# Reshaping a Nanobody Against a DUF2188 Domain-Containing Protein

The target is a DUF2188 domain-containing protein from Pseudomonadaceae.

Target sequence: MDKYHVNPTPMGWELTDQQSQETVLRTLTKDEMFTGLDSLMEGKTASVEVYDRHGTLEEERPYPGSSHPVSTR

Starting nanobody sequence: QVQLQESGGGLVQPGGSLRLSCAASGLISIYNIMSWYRQAPGKERELVATTVSTTGYTQYADSVKGRFTISRDNAKNTVSLQMNSLKPEDTAVYYCNLKEILGSTVGNYWGQGTQVTVSS

A model of the two together, with the target as the first chain:
């Protein structure tokens, strides 16, 4: 299962691939981040962990998205 | 309005190579994702390769990894797919796709496709 992190940055937001440590996507806003994330994860099996500005895990987002959420944002 | 123009398809023998190109015209957000998809007769369209404009991140379907290379020229808004070691199962119509990230919405554009046929 592929794992990714979403972290805030001083300039916006970034999505990183946890296996390769590559930066996948950078955006200015959180809305843009989730819009781009959903587009990139289409058809993938992955887990995305979203962090707040204090470094605390705020949300886990499974892909494909669940119609029976186990945790929700 | 954004338009996508694919080129480079054709007939090739197994083991051969082709290079596909997709030129995007129009005003395009710097926050975009360009991909190649393919669809064989009787099958669902599948993702082949993706590149992300702001980071250069690339991703490939397992079936093409090591054989296909996606590349991008941001100055011309052109993406290419170098296809090496082609196999009959690569036969499909190949489509260029562009997704623009526009805040909370996505601009989604498709080319008309280019046929790739791998046959002896």
């Amino acid at each position: 299962m592929d794992k990714y992190h979403v972290n805030p940055t001083p300039m916006g937001w970034e999505l990183t691939d946890q296996q390769s440590q590559e930066t996948v996507l950078r955006t200015l806003t959180k809305d843009e981040m989730f819009t781009g994330l959903d587009s990139l994860m289409e058809g993938k099996t992955a887990s995305v962990e979203v962090y707040d500005r204090h470094g605390t895990l705020e949300e886990e987002r499974p892909y494909p998205g669940s119609s029976h959420p186990v945790s929700t944002r | 309005q954004v338009q996508l123009q694919e080129s480079g398809g054709g007939l090739v023998q197994p083991g051969g190579s082709l290079r596909l190109s997709c030129a995007a015209s129009g005003l395009i957000s710097i926050y975009n994702i360009m991909s190649w998809y393919r669809q064989a007769p009787g099958k669902e369209r599948e993702l082949v390769a993706t590149t992300v404009s702001t980071t250069g991140y690339t991703q490939y379907a397992d079936s093409v990894k090591g054989r296909f290379t996606i590349s991008r020229d941001n100055a011309k808004n052109t993406v290419s797919l170098q296809m090496n070691s082609l196999k009959p199962e690569d036969t499909a119509v190949y489509y260029c796709n562009l997704k623009e990230i526009l805040g909370s919405t996505v601009g989604n554009y498709w080319g008309q496709g280019t046929q790739v046929t791998v046959s002896s």

Every structure and every binding outcome described here is computed by a prediction model; none has been measured in an experiment.

## 1. Trial 1: I33T

With I33T, this binder is predicted to grip the target far worse. Counting sequentially along the chain, as throughout, binder residue 33 lies in CDR1, where Ile33 packs against Leu40 of the target. With Thr33 the model no longer settles on a pose it trusts, so there are no new contacts to read. A likely reason is that threonine, being more polar, is a poorer partner than isoleucine for the greasy side chain of Leu40. The starting design remains the running best.

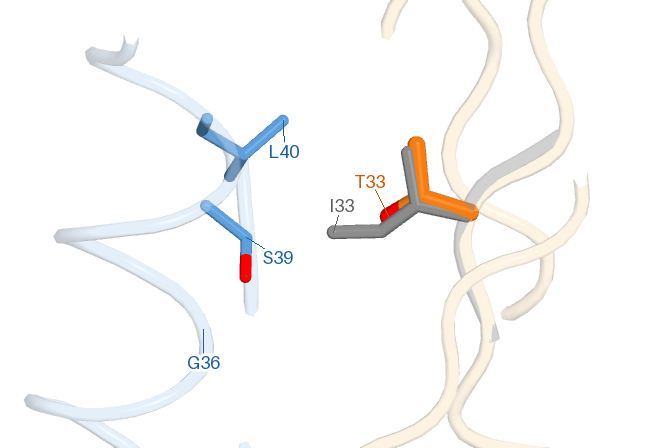
I33T, laid onto the earlier design's pose, near target residues Gly36, Ser39 and Leu40; the old side chain is gray, the new one orange and the target's residues blue. Each close-up shows one of several predicted models, with close polar atoms joined by dashes; the discussion ignores those that don't recur across predictions.

## 2. Trial 2: Y57F

Replacement: Y57F. Predicted effect on the binder's hold on the target: neither tighter nor looser. Binder residue 57 is in CDR2. Tyr57 hydrogen-bonds to the target's Asp17 and rests against Glu22 and Val24. Phe57 has no hydroxyl, so the bond to Asp17 goes, but the contacts with Glu22 and Val24 stay. The even result suggests that the aromatic ring matters more here than the hydroxyl. The replacement is not carried forward.

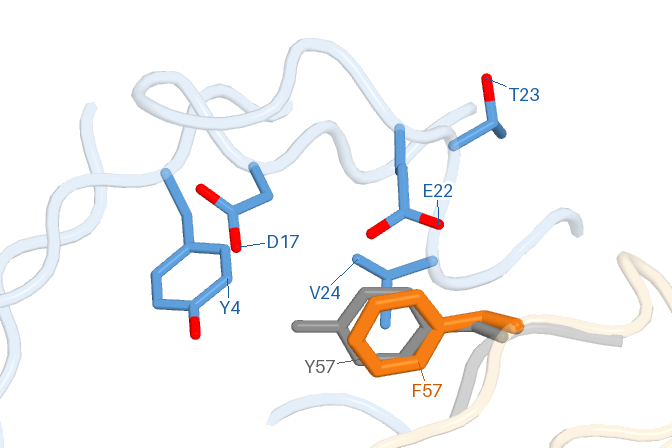
Y57F beside target residues Tyr4, Asp17, Glu22, Thr23 and Val24.

## 3. Trial 3: Y31R + Y57T

Predicted binding affinity following Y31R + Y57T turns out much lower. In CDR1, Tyr31 only grazes the target, at Arg26, Thr27, Leu28 and Glu32. In CDR2, Tyr57 makes the contacts described in the previous trial. With both residues replaced, the model finds no placement it can stand behind. Threonine removes the ring at 57, which may well contribute, while arginine at 31 brings a positive charge near the target's own Arg26. The two changes were made together, so the loss cannot be assigned to either. The starting design is still the running best.

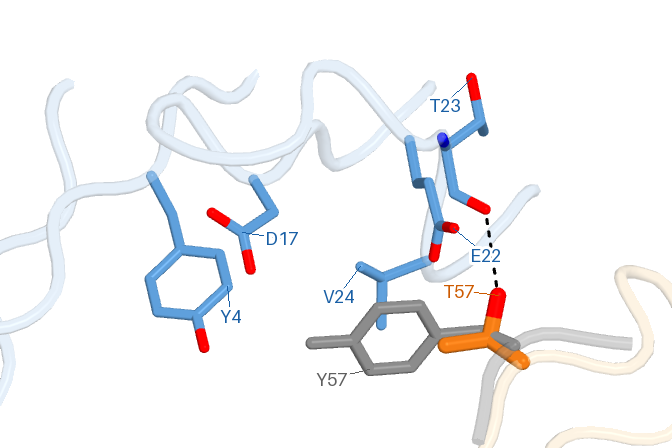
Y57T beside target residues Tyr4, Asp17, Glu22, Thr23 and Val24.

## 4. Trial 4: T50P

Binding to the target is what is examined for the T50P variant, and the predicted result is parity with the running best. Binder residue 50, in CDR2, sits at the edge of the contact: Thr50 makes only slight contact with the target's Leu40. Pro50 packs against that leucine more fully, as a less polar side chain might. The extra contact brings no predicted gain, and the contacts do not show why. Thr50 is kept.

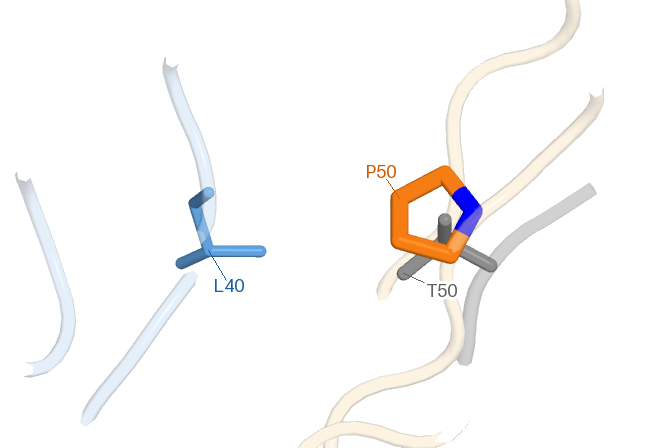
T50P beside target residue Leu40.

## 5. Trial 5: Y57L

Shown here is this binder carrying Y57L, which is predicted to underperform the running best by a wide margin in binding the target. The starting Tyr57 lies against the target's Glu22 and Val24 and bonds to Asp17. With Leu57, the model has no dependable pose to offer. Leucine is greasy but not aromatic. Since phenylalanine held its own at this position, the missing ring is a more likely cause than the missing hydroxyl. Tyr57 stays in the running best.

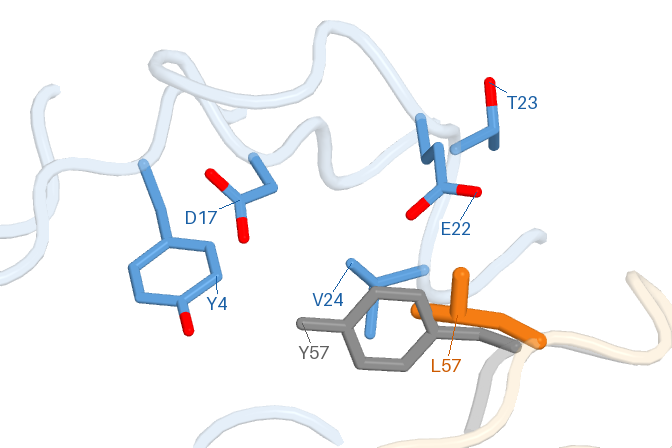
Y57L beside target residues Tyr4, Asp17, Glu22, Thr23 and Val24.

## 6. Trial 6: Y57W

The binder bearing Y57W is predicted to engage the target more tightly than the running best does. Trp57 keeps the packing against the target's Glu22 and Val24, and it exchanges the hydrogen bond to Asp17 for one to Glu22. Tryptophan has the largest aromatic side chain, and it can still form a hydrogen bond. The broader ring surface is a plausible source of the gain, in line with the other results at this position. Y57W is carried forward, and the design containing it becomes the running best.

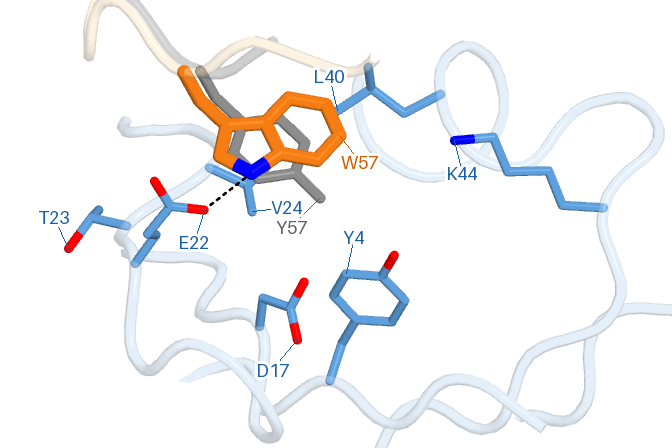
Y57W beside target residues Tyr4, Asp17, Glu22, Thr23, Val24, Leu40 and Lys44.

## 7. Trial 7: V106A

With V106A, this binder is predicted to grip the target worse. Val106, in CDR3, lightly touches the target's Thr35 and Ser39; the smaller Ala106 has no lasting contact with the target. Other contacts shift too. Binder residues Ile101, Leu102 and Gly103 pick up new ones, with Leu25 and Glu32, while Tyr31 loses its packing on Glu32, Thr54 its hydrogen bond to the backbone of Arg26, and Trp57 its bond to Glu22. The shorter side chain probably leaves a gap that the neighbors do not make good. Val106 is retained.

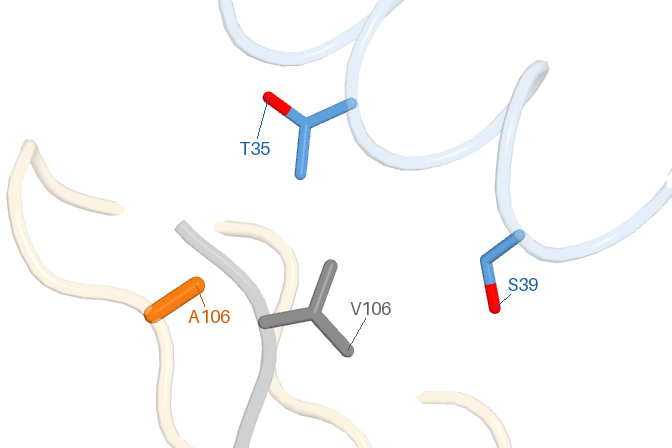
V106A beside target residues Thr35 and Ser39.

## 8. Trial 8: I33V + W57F

Replacements: I33V + W57F. Predicted effect on the binder's hold on the target: far looser. Before the change, Ile33 packs on the target's Leu40, and Trp57 packs on Glu22 and Val24 while bonding to Glu22. Afterward the model commits to no pose. Both new side chains are smaller than those they replace, so reduced packing at two places is a reasonable guess. Which one matters more cannot be told from this pair. Ile33 and Trp57 both remain.

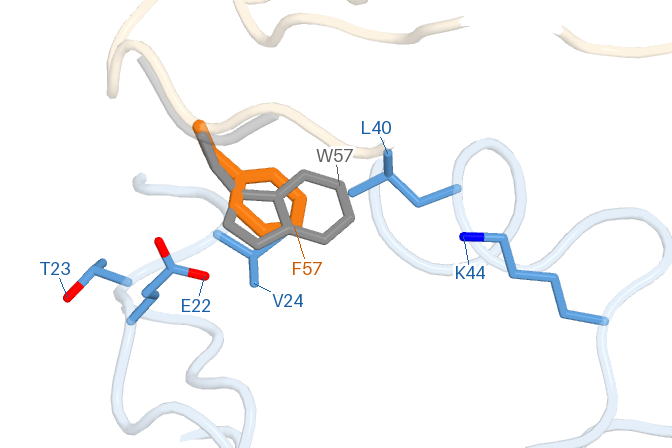
W57F, laid onto the earlier design's pose, near target residues Glu22, Thr23, Val24, Leu40 and Lys44.

## 9. Trial 9: T54S

Predicted binding affinity following T54S turns out higher. Binder residue 54, in CDR2, hydrogen-bonds through its side chain to the backbone of the target's Arg26. Ser54 preserves that bond and also packs against Arg26. Elsewhere, the binder's Lys99 forms a salt bridge with Glu42 of the target, while Tyr31 loses its packing on Leu28. The new pairing of opposite charges may help, though the contacts do not settle the matter. T54S joins Y57W in the running best.

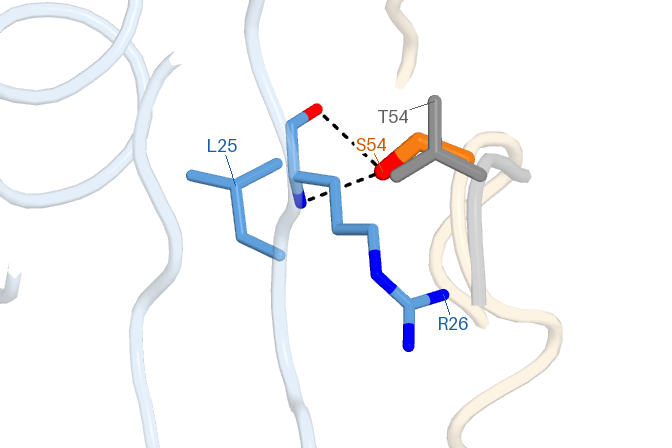
T54S beside target residues Leu25 and Arg26.

## 10. Trial 10: T55I

Binding to the target is what is examined for the T55I variant, and the predicted result is a heavy loss relative to the running best. In CDR2, Thr55 packs along the target's Thr23, Val24, Leu25 and Arg26, and its side chain hydrogen-bonds to the backbone of Val24. Ile55 still packs on three of these but loses Leu25 and the hydrogen bond. Ser54, next door, also loses its contacts with Arg26, while Ile33 gains packing on Ser39. Isoleucine has no polar group with which to replace the bond, a probable reason for the drop. Thr55 is kept.

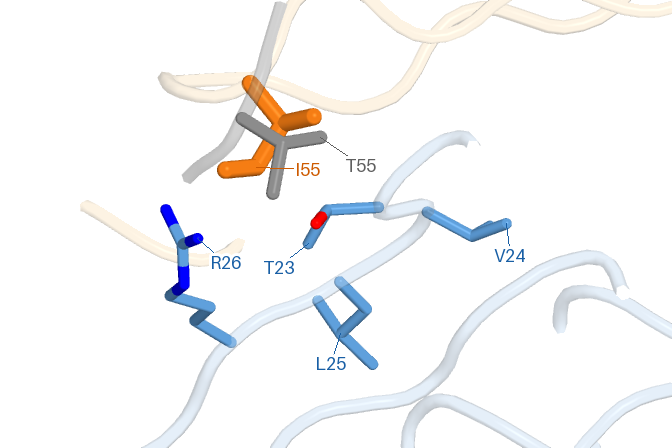
T55I beside target residues Thr23, Val24, Leu25 and Arg26.

## 11. Trial 11: T50L + Q59R

Shown here is this binder carrying T50L + Q59R, which is predicted to underperform the running best severely in binding the target. In the running best, Thr50 lightly touches the target's Leu40, and Gln59 hydrogen-bonds to Lys44. In the variant the whole binder adopts a different pose: Leu50 brushes Thr35 and Ser39, and Arg59 bonds to and packs on Thr35. Arginine and Lys44 are both positively charged, so repulsion may have helped to unseat the old pose. The pair does not reveal each replacement's share. Neither is carried forward.

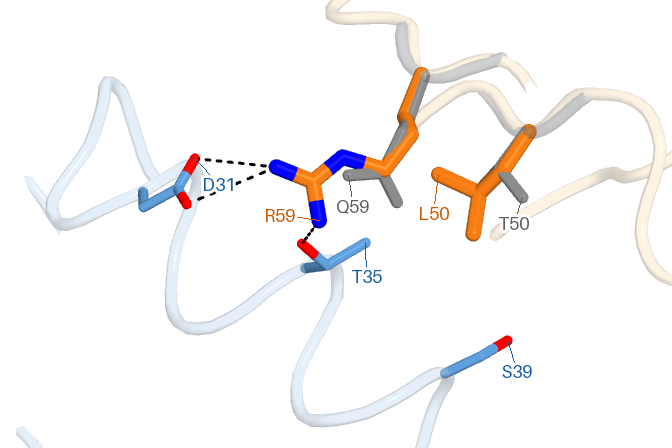
Q59R and T50L near target residues Asp31, Thr35 and Ser39, with the old binder laid onto the new pose.

## 12. Trial 12: S29G + S53N + W57Y

The binder bearing S29G + S53N + W57Y is predicted to engage the target less tightly than the running best does. Binder residues 29, in CDR1, and 53, in CDR2, have no steady contact with the target before or after. Tyr57 returns to a hydrogen bond with Asp17 and packs on Asp17, Glu22 and Val24. Meanwhile Val52 loses its packing on Leu25, and Ser54 loses its contacts with Arg26. The smaller ring at 57 may be part of the cause, but three replacements came together. The running best is unchanged.

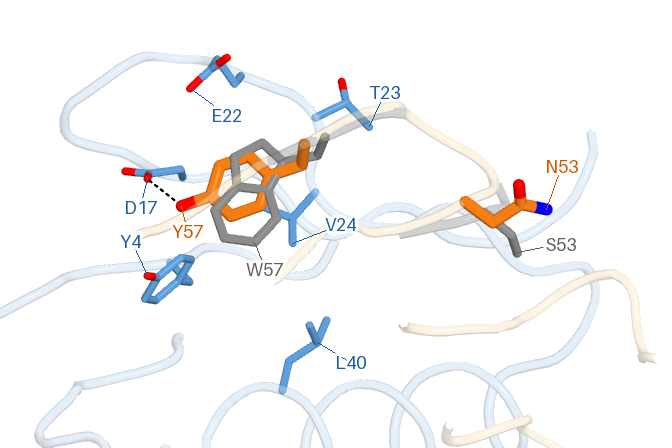
W57Y and S53N near target residues Tyr4, Asp17, Glu22, Thr23, Val24 and Leu40.

## 13. Trial 13: I101S

With I101S, this binder is predicted to grip the target far worse. Ile101, in CDR3, packs on Glu32, Thr35 and Gly36 of the target. Ser101 packs only on Glu32, though it adds a hydrogen bond to Thr35. Three contacts vanish elsewhere: Trp57 to Glu22, Lys99 to Glu42, and the bond from the backbone of Gly103 to Thr35. Small new ones, from Tyr31 to Leu28 and Ile33 to Gly36, do not compensate. Serine is small and polar, so it likely cannot replace isoleucine's greasy bulk. Ile101 stays.

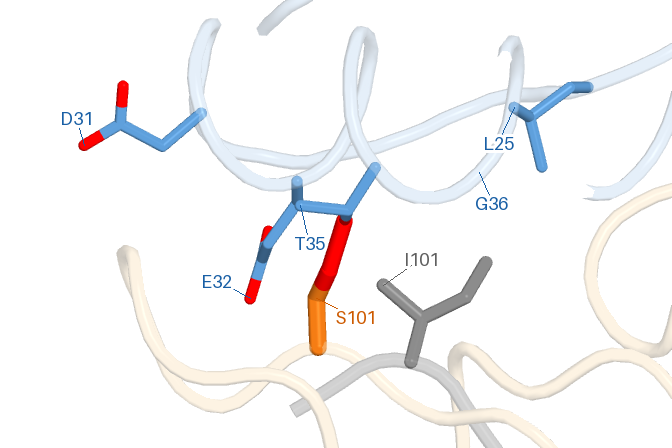
I101S beside target residues Leu25, Asp31, Glu32, Thr35 and Gly36.

## 14. Trial 14: T50K + G103F + V106I

Replacements: T50K + G103F + V106I. Predicted effect on the binder's hold on the target: much looser. Lys50 touches Leu40 as lightly as Thr50 did. Phe103 keeps the backbone hydrogen bond to Thr35 that Gly103 makes, and Ile106 packs on Ser39 as well as on Thr35. The one listed loss is the bond between the binder's Gln59 and the target's Lys44. These contacts do not account for so large a drop, and the three replacements cannot be separated. None is carried forward.

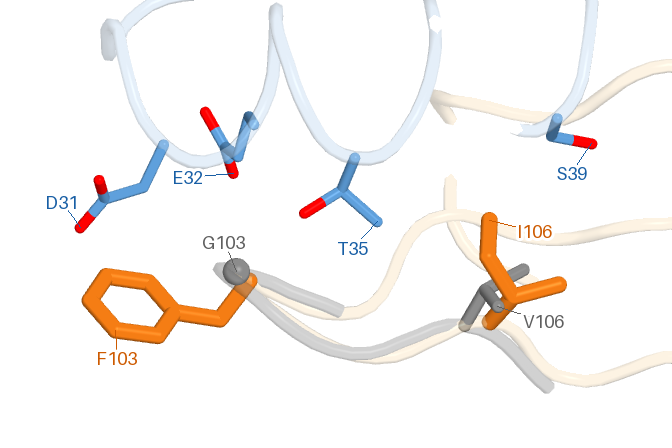
G103F and V106I near target residues Asp31, Glu32, Thr35 and Ser39.

## 15. Trial 15: I33F + G103D

Predicted binding affinity following I33F + G103D turns out far lower. Phe33 reaches more of the target than Ile33 does, packing on Gly36 and Ser39 as well as Leu40. Asp103, however, loses the backbone hydrogen bond to Thr35 and places its negative charge close to the target's Glu32, also negative. Val52 loses Leu25, and Ser54 loses Arg26. Repulsion between the like charges is a likely contributor, but Phe33 cannot be cleared of blame. Ile33 and Gly103 both remain.

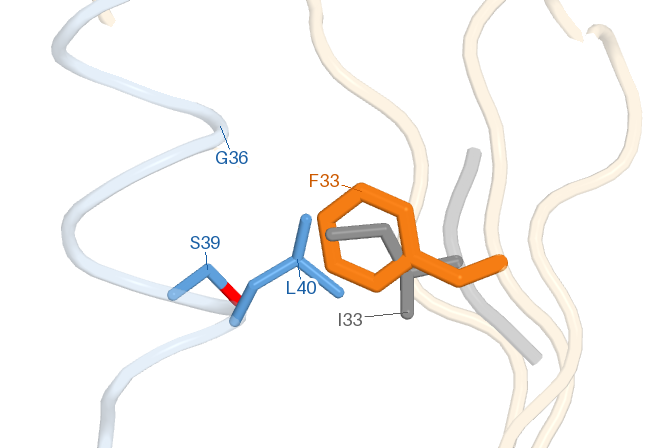
I33F beside target residues Gly36, Ser39 and Leu40.

## 16. Trial 16: Y31T + N108D

Binding to the target is what is examined for the Y31T + N108D variant, and the predicted result is a gain over the running best. Tyr31 packs on the target's Thr27 and Glu32 and hydrogen-bonds to the backbone of Leu28; Thr31 merely skims Leu25, Arg26 and Thr27. Residue 108, in CDR3, has no steady contact with the target in either form. The backbone of Gly103 gains a hydrogen bond to Glu32, while the salt bridge from Lys99 to Glu42 disappears. On balance these contacts do not explain the gain. Both replacements are carried forward.

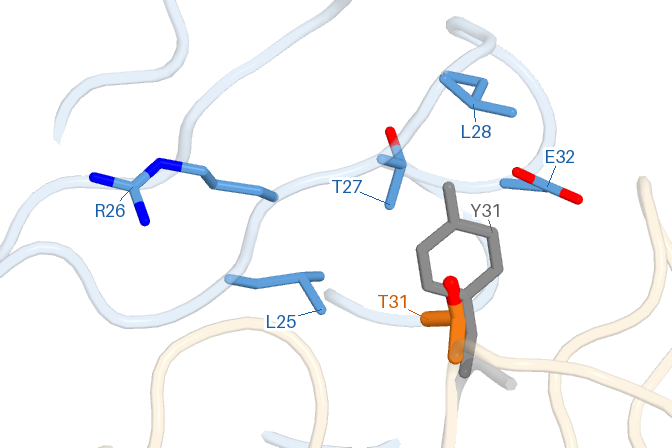
Y31T beside target residues Leu25, Arg26, Thr27, Leu28 and Glu32.

## 17. Trial 17: I30R + S54T + Q59E

Shown here is this binder carrying I30R + S54T + Q59E, which is predicted to outperform the running best in binding the target. Arg30, in CDR1, lightly touches Leu28, where Ile30 had no steady contact. Thr54, the starting residue restored, keeps both the hydrogen bond to the backbone of Arg26 and the packing on Arg26. Glu59 forms a salt bridge with Lys44 in place of Gln59's hydrogen bond. Thr55 loses a bond to the backbone of Thr23, and Gly103 its backbone bond to Glu32. The opposite charges at 59 and Lys44 offer a sensible partial reason, though the three changes are not isolated. All three are carried forward.

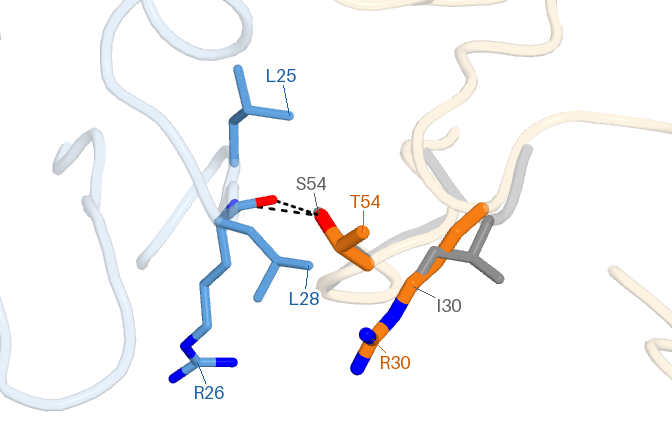
S54T and I30R near target residues Leu25, Arg26 and Leu28.

## The best design

The design from trial 17 is the overall best, and it is predicted to bind far better than the starting one. It differs from the start by I30R + Y31T + Y57W + Q59E + N108D; residue 54 is threonine again.

Final nanobody sequence: QVQLQESGGGLVQPGGSLRLSCAASGLISRTNIMSWYRQAPGKERELVATTVSTTGWTEYADSVKGRFTISRDNAKNTVSLQMNSLKPEDTAVYYCNLKEILGSTVGDYWGQGTQVTVSS

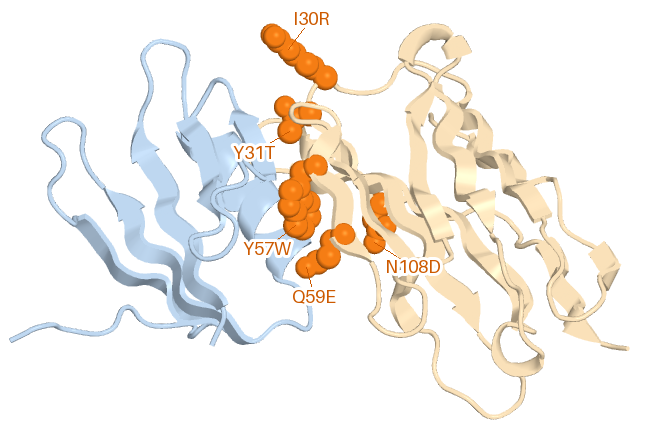
The whole final complex, with the target pale blue, the binder pale orange, and the side chains that differ from the start shown as orange spheres.

## What this target wants from a binder

The predictions favor a binder that lays CDR2 along the target's stretch from Glu22 to Arg26 and sets greasy side chains from CDR1 and CDR3 against the surface around Glu32 to Leu40.

Position 57 gives the clearest lesson. It favors a large aromatic residue, tryptophan above all; tyrosine and phenylalanine score alike in the starting design, and leucine fails. Positions 33 and 101 favor isoleucine. Threonine at 33 and serine at 101 are each costly alone, while valine and phenylalanine at 33 appear only in losing combinations. Val52 packs on Leu25 and Leu40 but is never varied.

Position 55 favors threonine, which combines packing with a hydrogen bond. Position 54 suits a small hydroxyl residue: both serine and threonine can reach the backbone of Arg26. Position 59, facing Lys44, probably favors a negative charge and disfavors a positive one, though both were tried only alongside other changes.

In CDR3, valine at 106 is preferred to alanine. Glycine at 103 is the safer choice, since both alternatives appear only in losing combinations, and a negative charge there would sit near Glu32. At position 50, proline changes nothing, and leucine and lysine were tried only in groups that lost.

Above all, the predictions advise against trading greasy or aromatic contacts for small polar ones, and against placing like charges together. They also counsel modesty: added contacts do not always bring a gain, and the benefit of Y31T + N108D remains unexplained.